# Mutating a nanobody against a GIY-YIG nuclease family protein

The target is a bacterial GIY-YIG nuclease family protein, or possibly one domain of it.

Target sequence: MARRFVGLTDDPARREQDHNNPKDWKQRTFATEDEARRWMKELLEDPEFETGAGDRGWRYGYTYTIRPWTRE

Starting nanobody, numbered sequentially along the chain: QVQLQESGGGLVQAGGSLRLSCAAAGRTDDILMMGWFRQAPGKEREFVGTMGWSTGTTYYADSVKGRFIISRDNAKNTVYLQMNSLKPEDTAVYYCAARVLSRVSGSGYGYWGQGTQVTVSS

Folding the sequences together gives this model.
Amino acid sequence: MARRFVGLTDDPARREQDHNNPKDWKQRTFATEDEARRWMKELLEDPEFETGAGDRGWRYGYTYTIRPWTRE
Amino acid sequence: QVQLQESGGGLVQAGGSLRLSCAAAGRTDDILMMGWFRQAPGKEREFVGTMGWSTGTTYYADSVKGRFIISRDNAKNTVYLQMNSLKPEDTAVYYCAARVLSRVSGSGYGYWGQGTQVTVSS
């Protein structure tokens, strides 16, 4: 089963680098923190998705496919 | 923070049915999914199935698809595992586990019940 990562951040450029530049990075914005956290929790109700220690911020949500070279 | 208690295990003949329950208490707002796992003697613990806490979407291991059904009581923090067409290979201690969101450790299964024994005789 393919494994995907989901997270929230205020600094997507830095965070993409923290994850070792995944090739299929996708992102979106949120108007409120509640909207962002609800979006993330709903994705995590799917075993394909996982997350790690949270980053600071919530204004951007992002996903990528976990690969041997990505850093979680 | 989350307490889980399984019940409903027992002895049943092959081909029979049994329903397990998992009651969740405590800080249930952080639960992402409720999962069922099992461990037979001398084997590693294996995934059985899981259900998204708010979505209700279910996912099953291939070995139990079509025979086991996960459901949830809308009025209670209780998840069920209906086990049909039971086989001796299904004999194991069954555990429920909560997948929770943790800022420190992410989205793992961090809370486990103590388990309930299911024994399927031929």
């Amino acid at each position: 089963m393919a494994r995907r990562f989901v997270g929230l951040t205020d600094d997507p450029a830095r965070r993409e680098q923290d994850h070792n530049n995944p090739k299929d990075w996708k992102q979106r914005t949120f108007a409120t923190e509640d909207e962002a956290r609800r979006w993330m929790k709903e994705l995590l109700e799917d075993p394909e998705f996982e997350t790690g220690a949270g980053d600071r911020g919530w204004r951007y949500g992002y996903t990528y496919t976990i690969r041997p070279w990505t850093r979680e | 923070q989350v307490q889980l208690q399984e019940s409903g295990g027992g002895l049943v003949q092959a081909g029979g049915s049994l329903r397990l329950s998992c009651a969740a208490a405590g800080r249930t707002d952080d639960i992402l999914m409720m999962g069922w796992f099992r461990q037979a003697p001398g084997k590693e613990r294996e995934f059985v199935g899981t259900m998204g806490w708010s979505t209700g979407t279910t996912y099953y291991a291939d070995s139990v698809k079509g025979r086991f059904i996960i459901s949830r009581d809308n009025a209670k923090n209780t998840v069920y595992l209906q086990m049909n067409s039971l086989k001796p290979e299904d004999t194991a201690v069954y555990y429920c586990a909560a997948r929770v969101l943790s800022r420190v450790s992410g989205s793992g299964y961090g809370y486990w019940g103590q388990g309930t024994q299911v024994t399927v005789s031929s």

Every structure and binding outcome here is a prediction, with no affinity measurement behind it.

## Step 1: Gly99, Ala102 and Thr107

In the nanobody's CDR3, glycine in place of Arg99, alanine in place of Ser102 and threonine in place of Ser107 are predicted to impair binding severely. No reliable pose emerges, and the starting design remains the template for further mutations. Arg99 hydrogen-bonds to the target backbone at Leu44, Asp46 and Phe49. Glycine has no side chain to do this, which makes it a likely but unproven culprit.

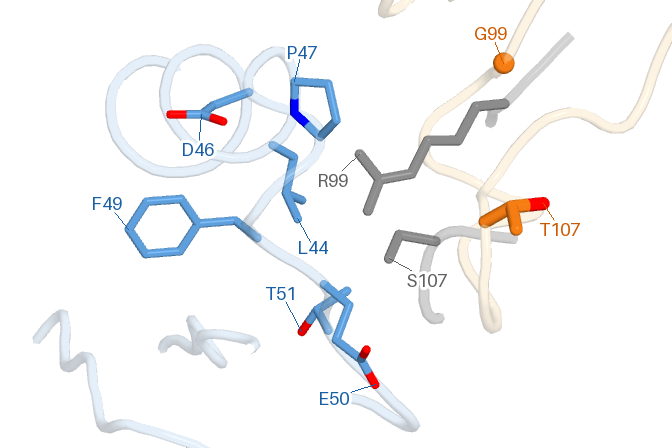
Gly99 and Thr107 near target Leu44, Asp46, Phe49 and Thr51, with old side chains gray, new ones orange and target residues blue. Each close-up shows one of several predicted models, with close polar atoms joined by dashes; some don't hold up in repeat predictions, and the text doesn't count them.

## Step 2: Arg33, Trp52 and Met101

A large loss of binding is predicted for arginine in place of Met33, tryptophan in place of Gly52 and methionine in place of Leu101. In the template, Met33 of CDR1 rests against target Glu45, Asp46 and Pro47, while Gly52 of CDR2 grazes Glu45. Larger residues may crowd this patch, though the variant's placement is too uncertain to tell.

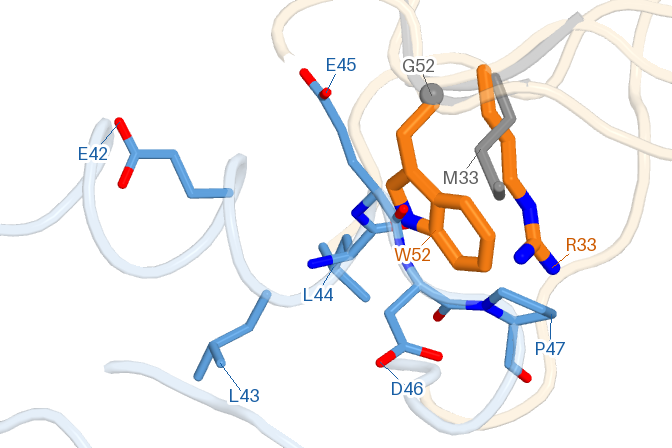
Arg33 and Trp52 overlaid on the template pose, near target Glu45, Asp46 and Pro47.

## Step 3: Phe101

On its own, phenylalanine in place of Leu101 is predicted to impair binding greatly. The leucine only brushes target Met40, Leu44 and Thr51, yet replacing it leaves no dependable pose. A light contact need not mean spare room, and a rigid ring may not fit.

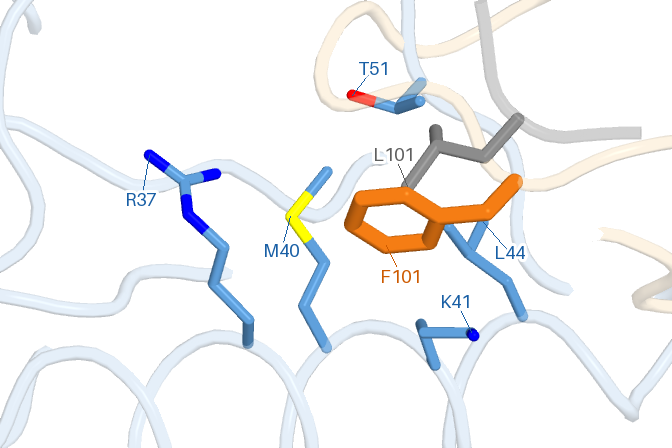
Phe101 overlaid on the template pose, near target Met40, Leu44 and Thr51.

## Step 4: Ile101 and Asp107

Isoleucine in place of Leu101, with aspartate in place of Ser107, is predicted to impair binding. The pose is again uncertain. Ser107 hydrogen-bonds to the backbone of target Thr51, and aspartate cannot donate a bond as the serine hydroxyl can. Isoleucine's earlier branch point could also matter.

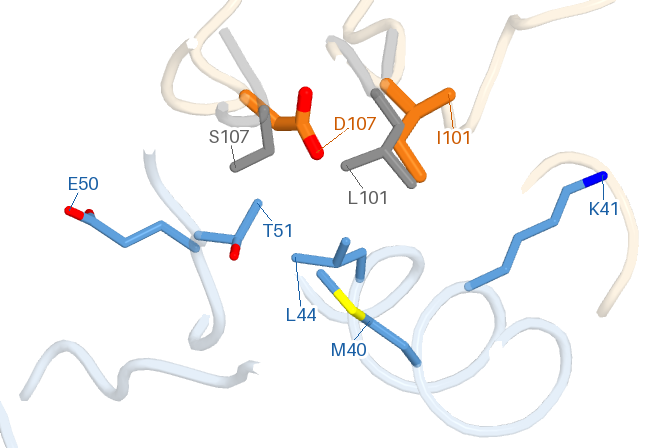
Ile101 and Asp107 near target Met40, Leu44 and Thr51.

## Step 5: Arg52, Asp59 and Arg107

Predicted binding falls sharply with arginine in place of Gly52, aspartate in place of Tyr59 and arginine in place of Ser107. Tyr59 of CDR2 lies against target Asp46 and Pro47, so aspartate would remove a ring and bring like charges together. Both arginines also add bulk. Without a credible pose, these explanations stay tentative.

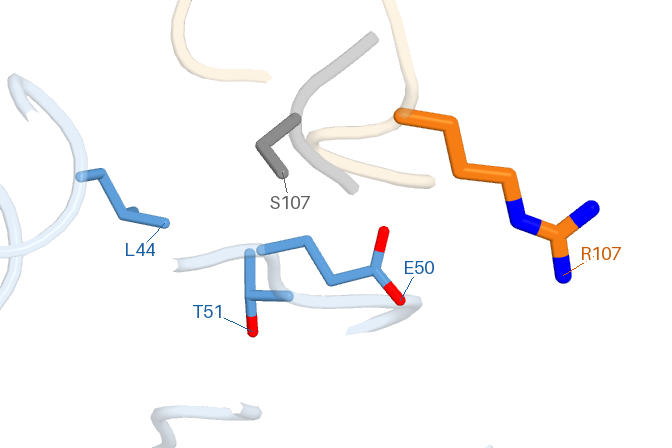
Arg107 overlaid on the template pose, near target Leu44, Glu50 and Thr51.

## Step 6: Leu31 and Trp59

Leucine in place of Ile31 and tryptophan in place of Tyr59 leave predicted binding about the same. Trp59 covers target Asp46 and Pro47 as tyrosine does, and Leu31 lightly touches Lys41 and Glu45, where isoleucine has no steady contact. The nanobody's Leu32 gains packing on Glu45, but Ser107 loses its bonds to Thr51. These shifts may cancel, and the template is unchanged.

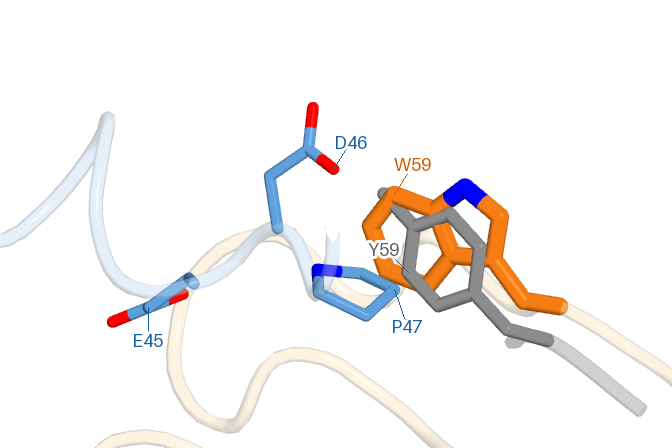
Trp59 beside target Glu45, Asp46 and Pro47.

## Step 7: His99 and His107

Histidine in place of both Arg99 and Ser107 is predicted to impair binding heavily, with no convincing pose. Being shorter than arginine and mostly uncharged, histidine probably cannot supply the bonds to the target backbone at Leu44, Asp46 and Phe49. The mutation at 107 may share the blame.

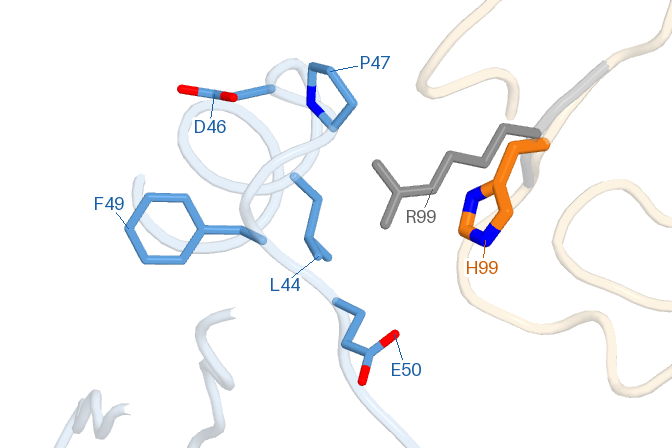
His99 overlaid on the template pose, near target Leu44, Asp46 and Phe49.

## Step 8: Asn54 and Gly59

With asparagine in place of Ser54 and glycine in place of Tyr59, the prediction is for much weaker binding. No trustworthy pose remains. Asparagine may disturb the hydrogen bonds that Ser54 makes to target Glu45, while glycine removes the ring covering Pro47.

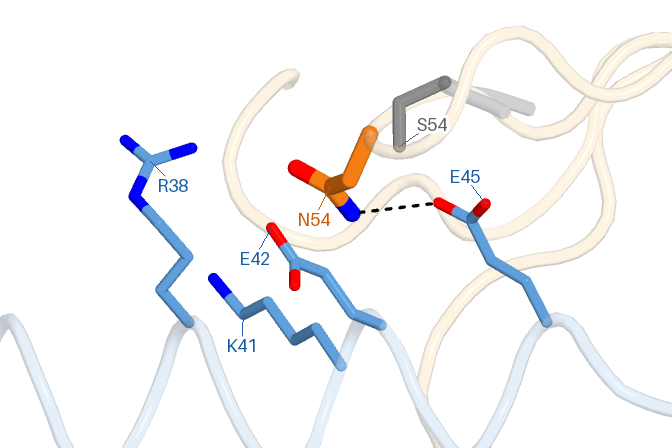
Asn54 near target Lys41, Glu42 and Glu45.

## Step 9: Arg57, Trp59 and Arg105

Arginine in place of Thr57, tryptophan in place of Tyr59 and arginine in place of Ser105 are predicted to improve binding. Thr57 has no steady contact, whereas Arg57 forms a salt bridge with target Asp46. Trp59 keeps the ring packing, and Arg105 just reaches target Thr51, where serine grazes target Gly52. As in step 6, Leu32 gains contact with Glu45 and Ser107 loses its bonds. The salt bridge is a plausible, though not isolated, source of the gain. All three mutations enter the template.

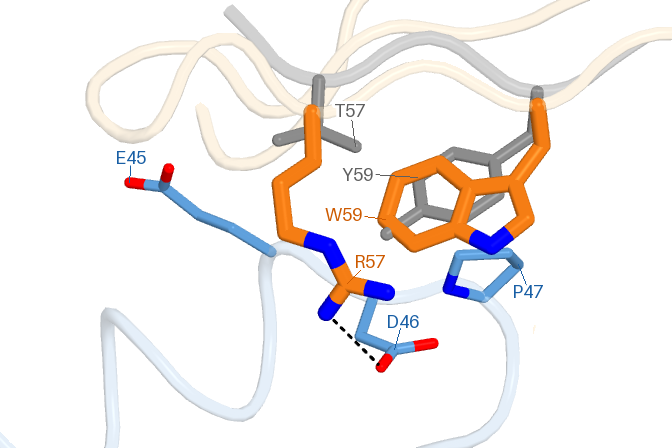
Arg57 and Trp59 beside target Glu45, Asp46 and Pro47.

## Step 10: Asp53 and His59

Binding is predicted to suffer from aspartate in place of Trp53 and histidine in place of Trp59. The pose becomes unreliable. Trp53 bonds to target Glu45 through its backbone, so aspartate would sit close to another acid. Histidine also offers Pro47 a smaller, more polar ring.

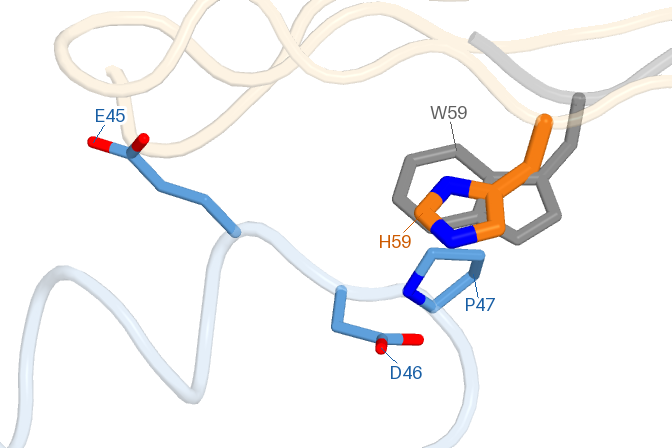
His59 beside target Glu45, Asp46 and Pro47.

## Step 11: Gly55 and Tyr59

Glycine in place of Thr55, with tyrosine in place of Trp59, is predicted to impair binding drastically. No firm pose is found. Tyrosine serves at 59 in the starting design, so suspicion falls on losing Thr55, which packs on target Glu45 and hydrogen-bonds to it through both backbone and side chain.

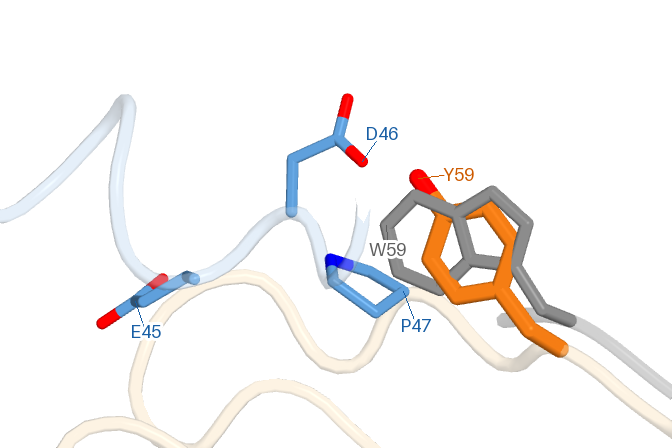
Tyr59 beside target Glu45, Asp46 and Pro47.

## Step 12: Asp32, His53 and Lys54

A steep drop in predicted binding follows aspartate in place of Leu32, histidine in place of Trp53 and lysine in place of Ser54. Leu32 nestles against target Lys41, Leu44 and Glu45, a spot where a carboxylate would be costly to bury. Lysine also removes a hydroxyl bonded to Glu45. With the pose in doubt, the causes cannot be separated.

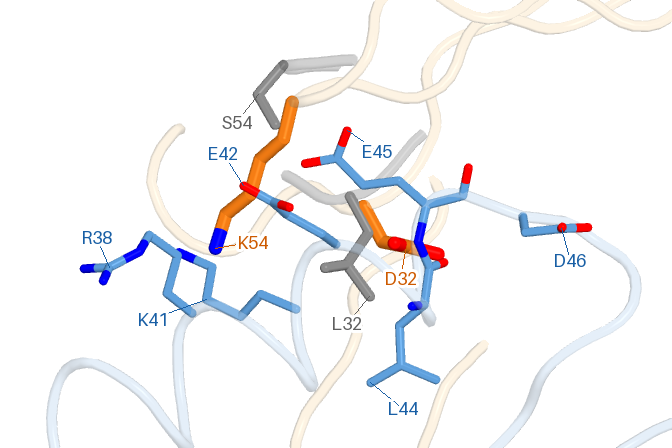
Asp32 and Lys54 overlaid on the template pose, near target Lys41, Leu44 and Glu45.

## Step 13: Ser33

Serine in place of Met33 is predicted to improve binding greatly. Methionine packs on target Glu45, Asp46 and Pro47, whereas serine only skims Glu45, and the pose shifts. The nanobody's framework Phe47 now meets target Pro47, Thr55 packs on Glu42, and Trp59 extends to Glu45. The Arg57 salt bridge disappears, along with Leu32's packing on Glu45 and Ser54's side-chain bond to it. Methionine's bulk may have been blocking a better seating. Ser33 joins the template.

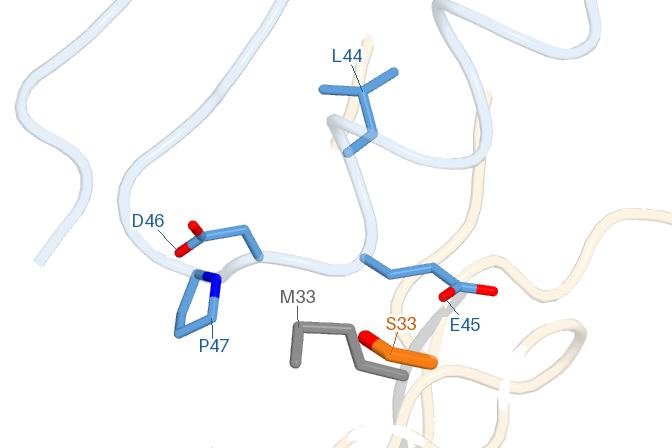
Ser33 near target Leu44, Glu45, Asp46 and Pro47.

## Step 14: His53

Histidine in place of Trp53 makes little difference to predicted binding. Both residues bond to target Glu45 through the backbone, which probably explains why the large ring is dispensable. The template keeps tryptophan.

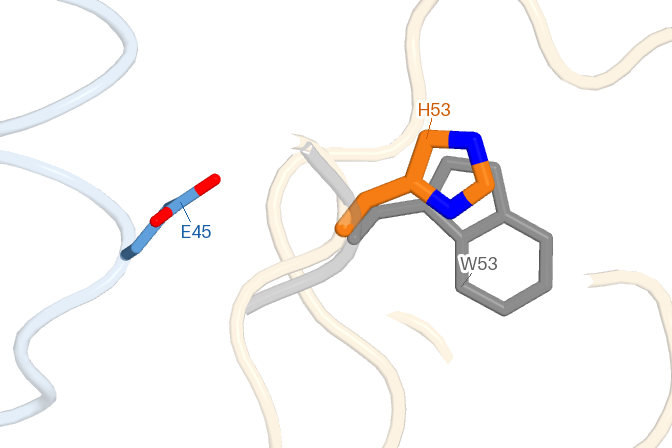
His53 beside target Glu45.

## Step 15: Asn101

Asparagine in place of Leu101 is predicted to impair binding. In the current template, leucine packs on target Lys41, whereas asparagine makes only glancing contact with Leu44 and Thr51. A polar amide seems a poor substitute against the lysine's hydrocarbon stem.

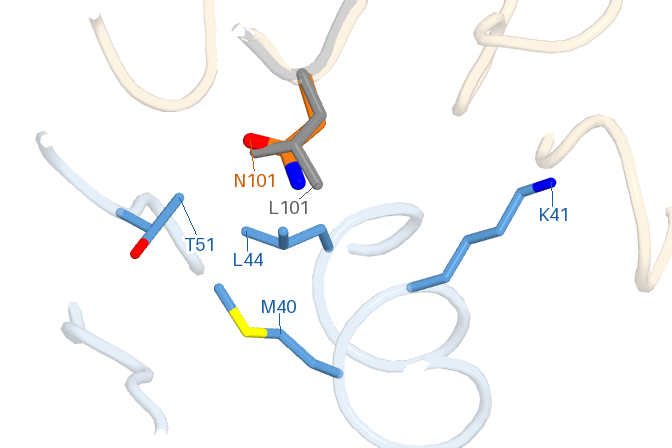
Asn101 near target Lys41, Leu44 and Thr51.

## Step 16: His53 and Lys99

Together, histidine in place of Trp53 and lysine in place of Arg99 are predicted to improve binding. His53 keeps the backbone bond to target Glu45, and Lys99 bonds to the same backbone sites as arginine, at Leu44, Asp46 and Phe49. Since His53 alone is neutral, lysine probably supplies the gain, although the unchanged contacts do not show why. Both mutations pass into the template.

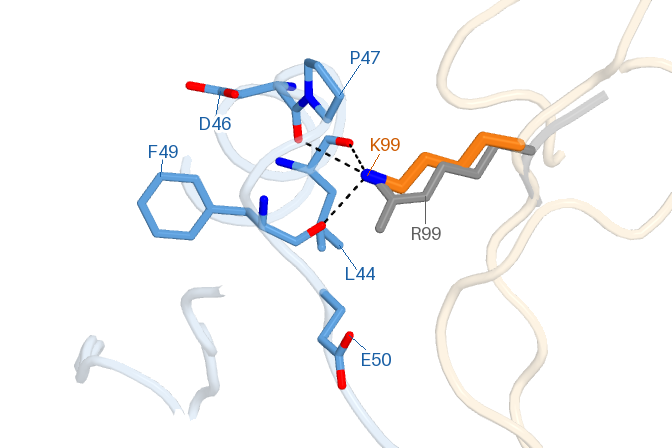
Lys99 beside target Leu44, Asp46 and Phe49.

## Step 17: Ile104

Isoleucine in place of Val104 in CDR3 is predicted to impair binding. Valine merely grazes target Ala53, while isoleucine packs on Leu44 and Thr51. However, Ser107's hydrogen bonds to Thr51, present again in this template, are lost. The added packing may come at the expense of the loop's fit.

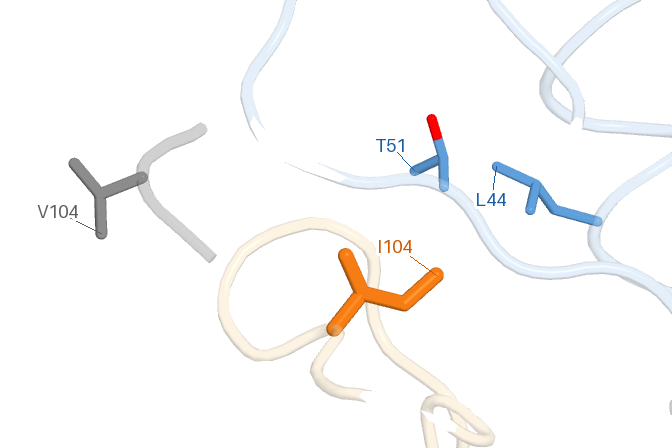
Ile104 near target Leu44 and Thr51, with the previous nanobody overlaid on the new pose.

## What this target wants from a binder

The best design comes from step 16 and carries Ser33, His53, Arg57, Trp59, Lys99 and Arg105. It is predicted to bind far better than the start, with a confidently modelled interface.

Final sequence: QVQLQESGGGLVQAGGSLRLSCAAAGRTDDILSMGWFRQAPGKEREFVGTMGHSTGRTWYADSVKGRFIISRDNAKNTVYLQMNSLKPEDTAVYYCAAKVLSRVRGSGYGYWGQGTQVTVSS

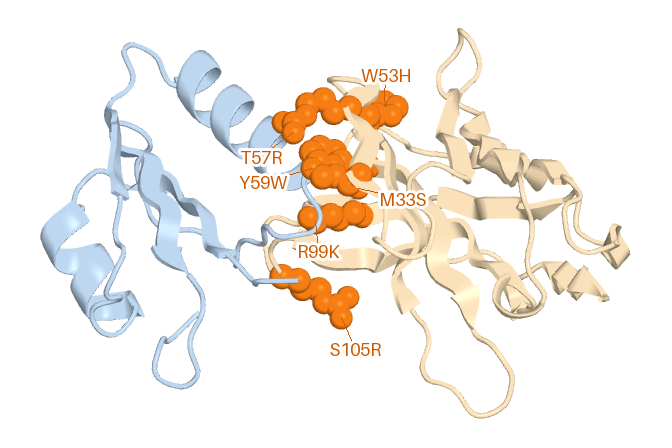
The final complex, with the target pale blue, the nanobody pale orange and the mutated side chains as orange spheres.

The predictions favor a binder that grips the end of the target's helix, from Lys41 to Glu45, and the loop that follows. Binder positions 53 to 55 hold Glu45 through backbone bonds, aided by the hydroxyl of Thr55. Position 99 calls for a long, positively charged side chain, apparently best lysine, to reach the target backbone at Leu44, Asp46 and Phe49. Ser107 pairs with target Thr51.

For packing, the models favor leucines at 32 and 101 against target Lys41, and a large aromatic at 59 that joins the nanobody's Phe47 and Thr50 around target Pro47. A small serine at 33 gives the clearest predicted gain.

The predictions argue against phenylalanine or asparagine at 101 and isoleucine at 104. Less certainly, because these come with other mutations, they discourage bulk at 52, short side chains at 99 and acids near target Glu45 and Asp46.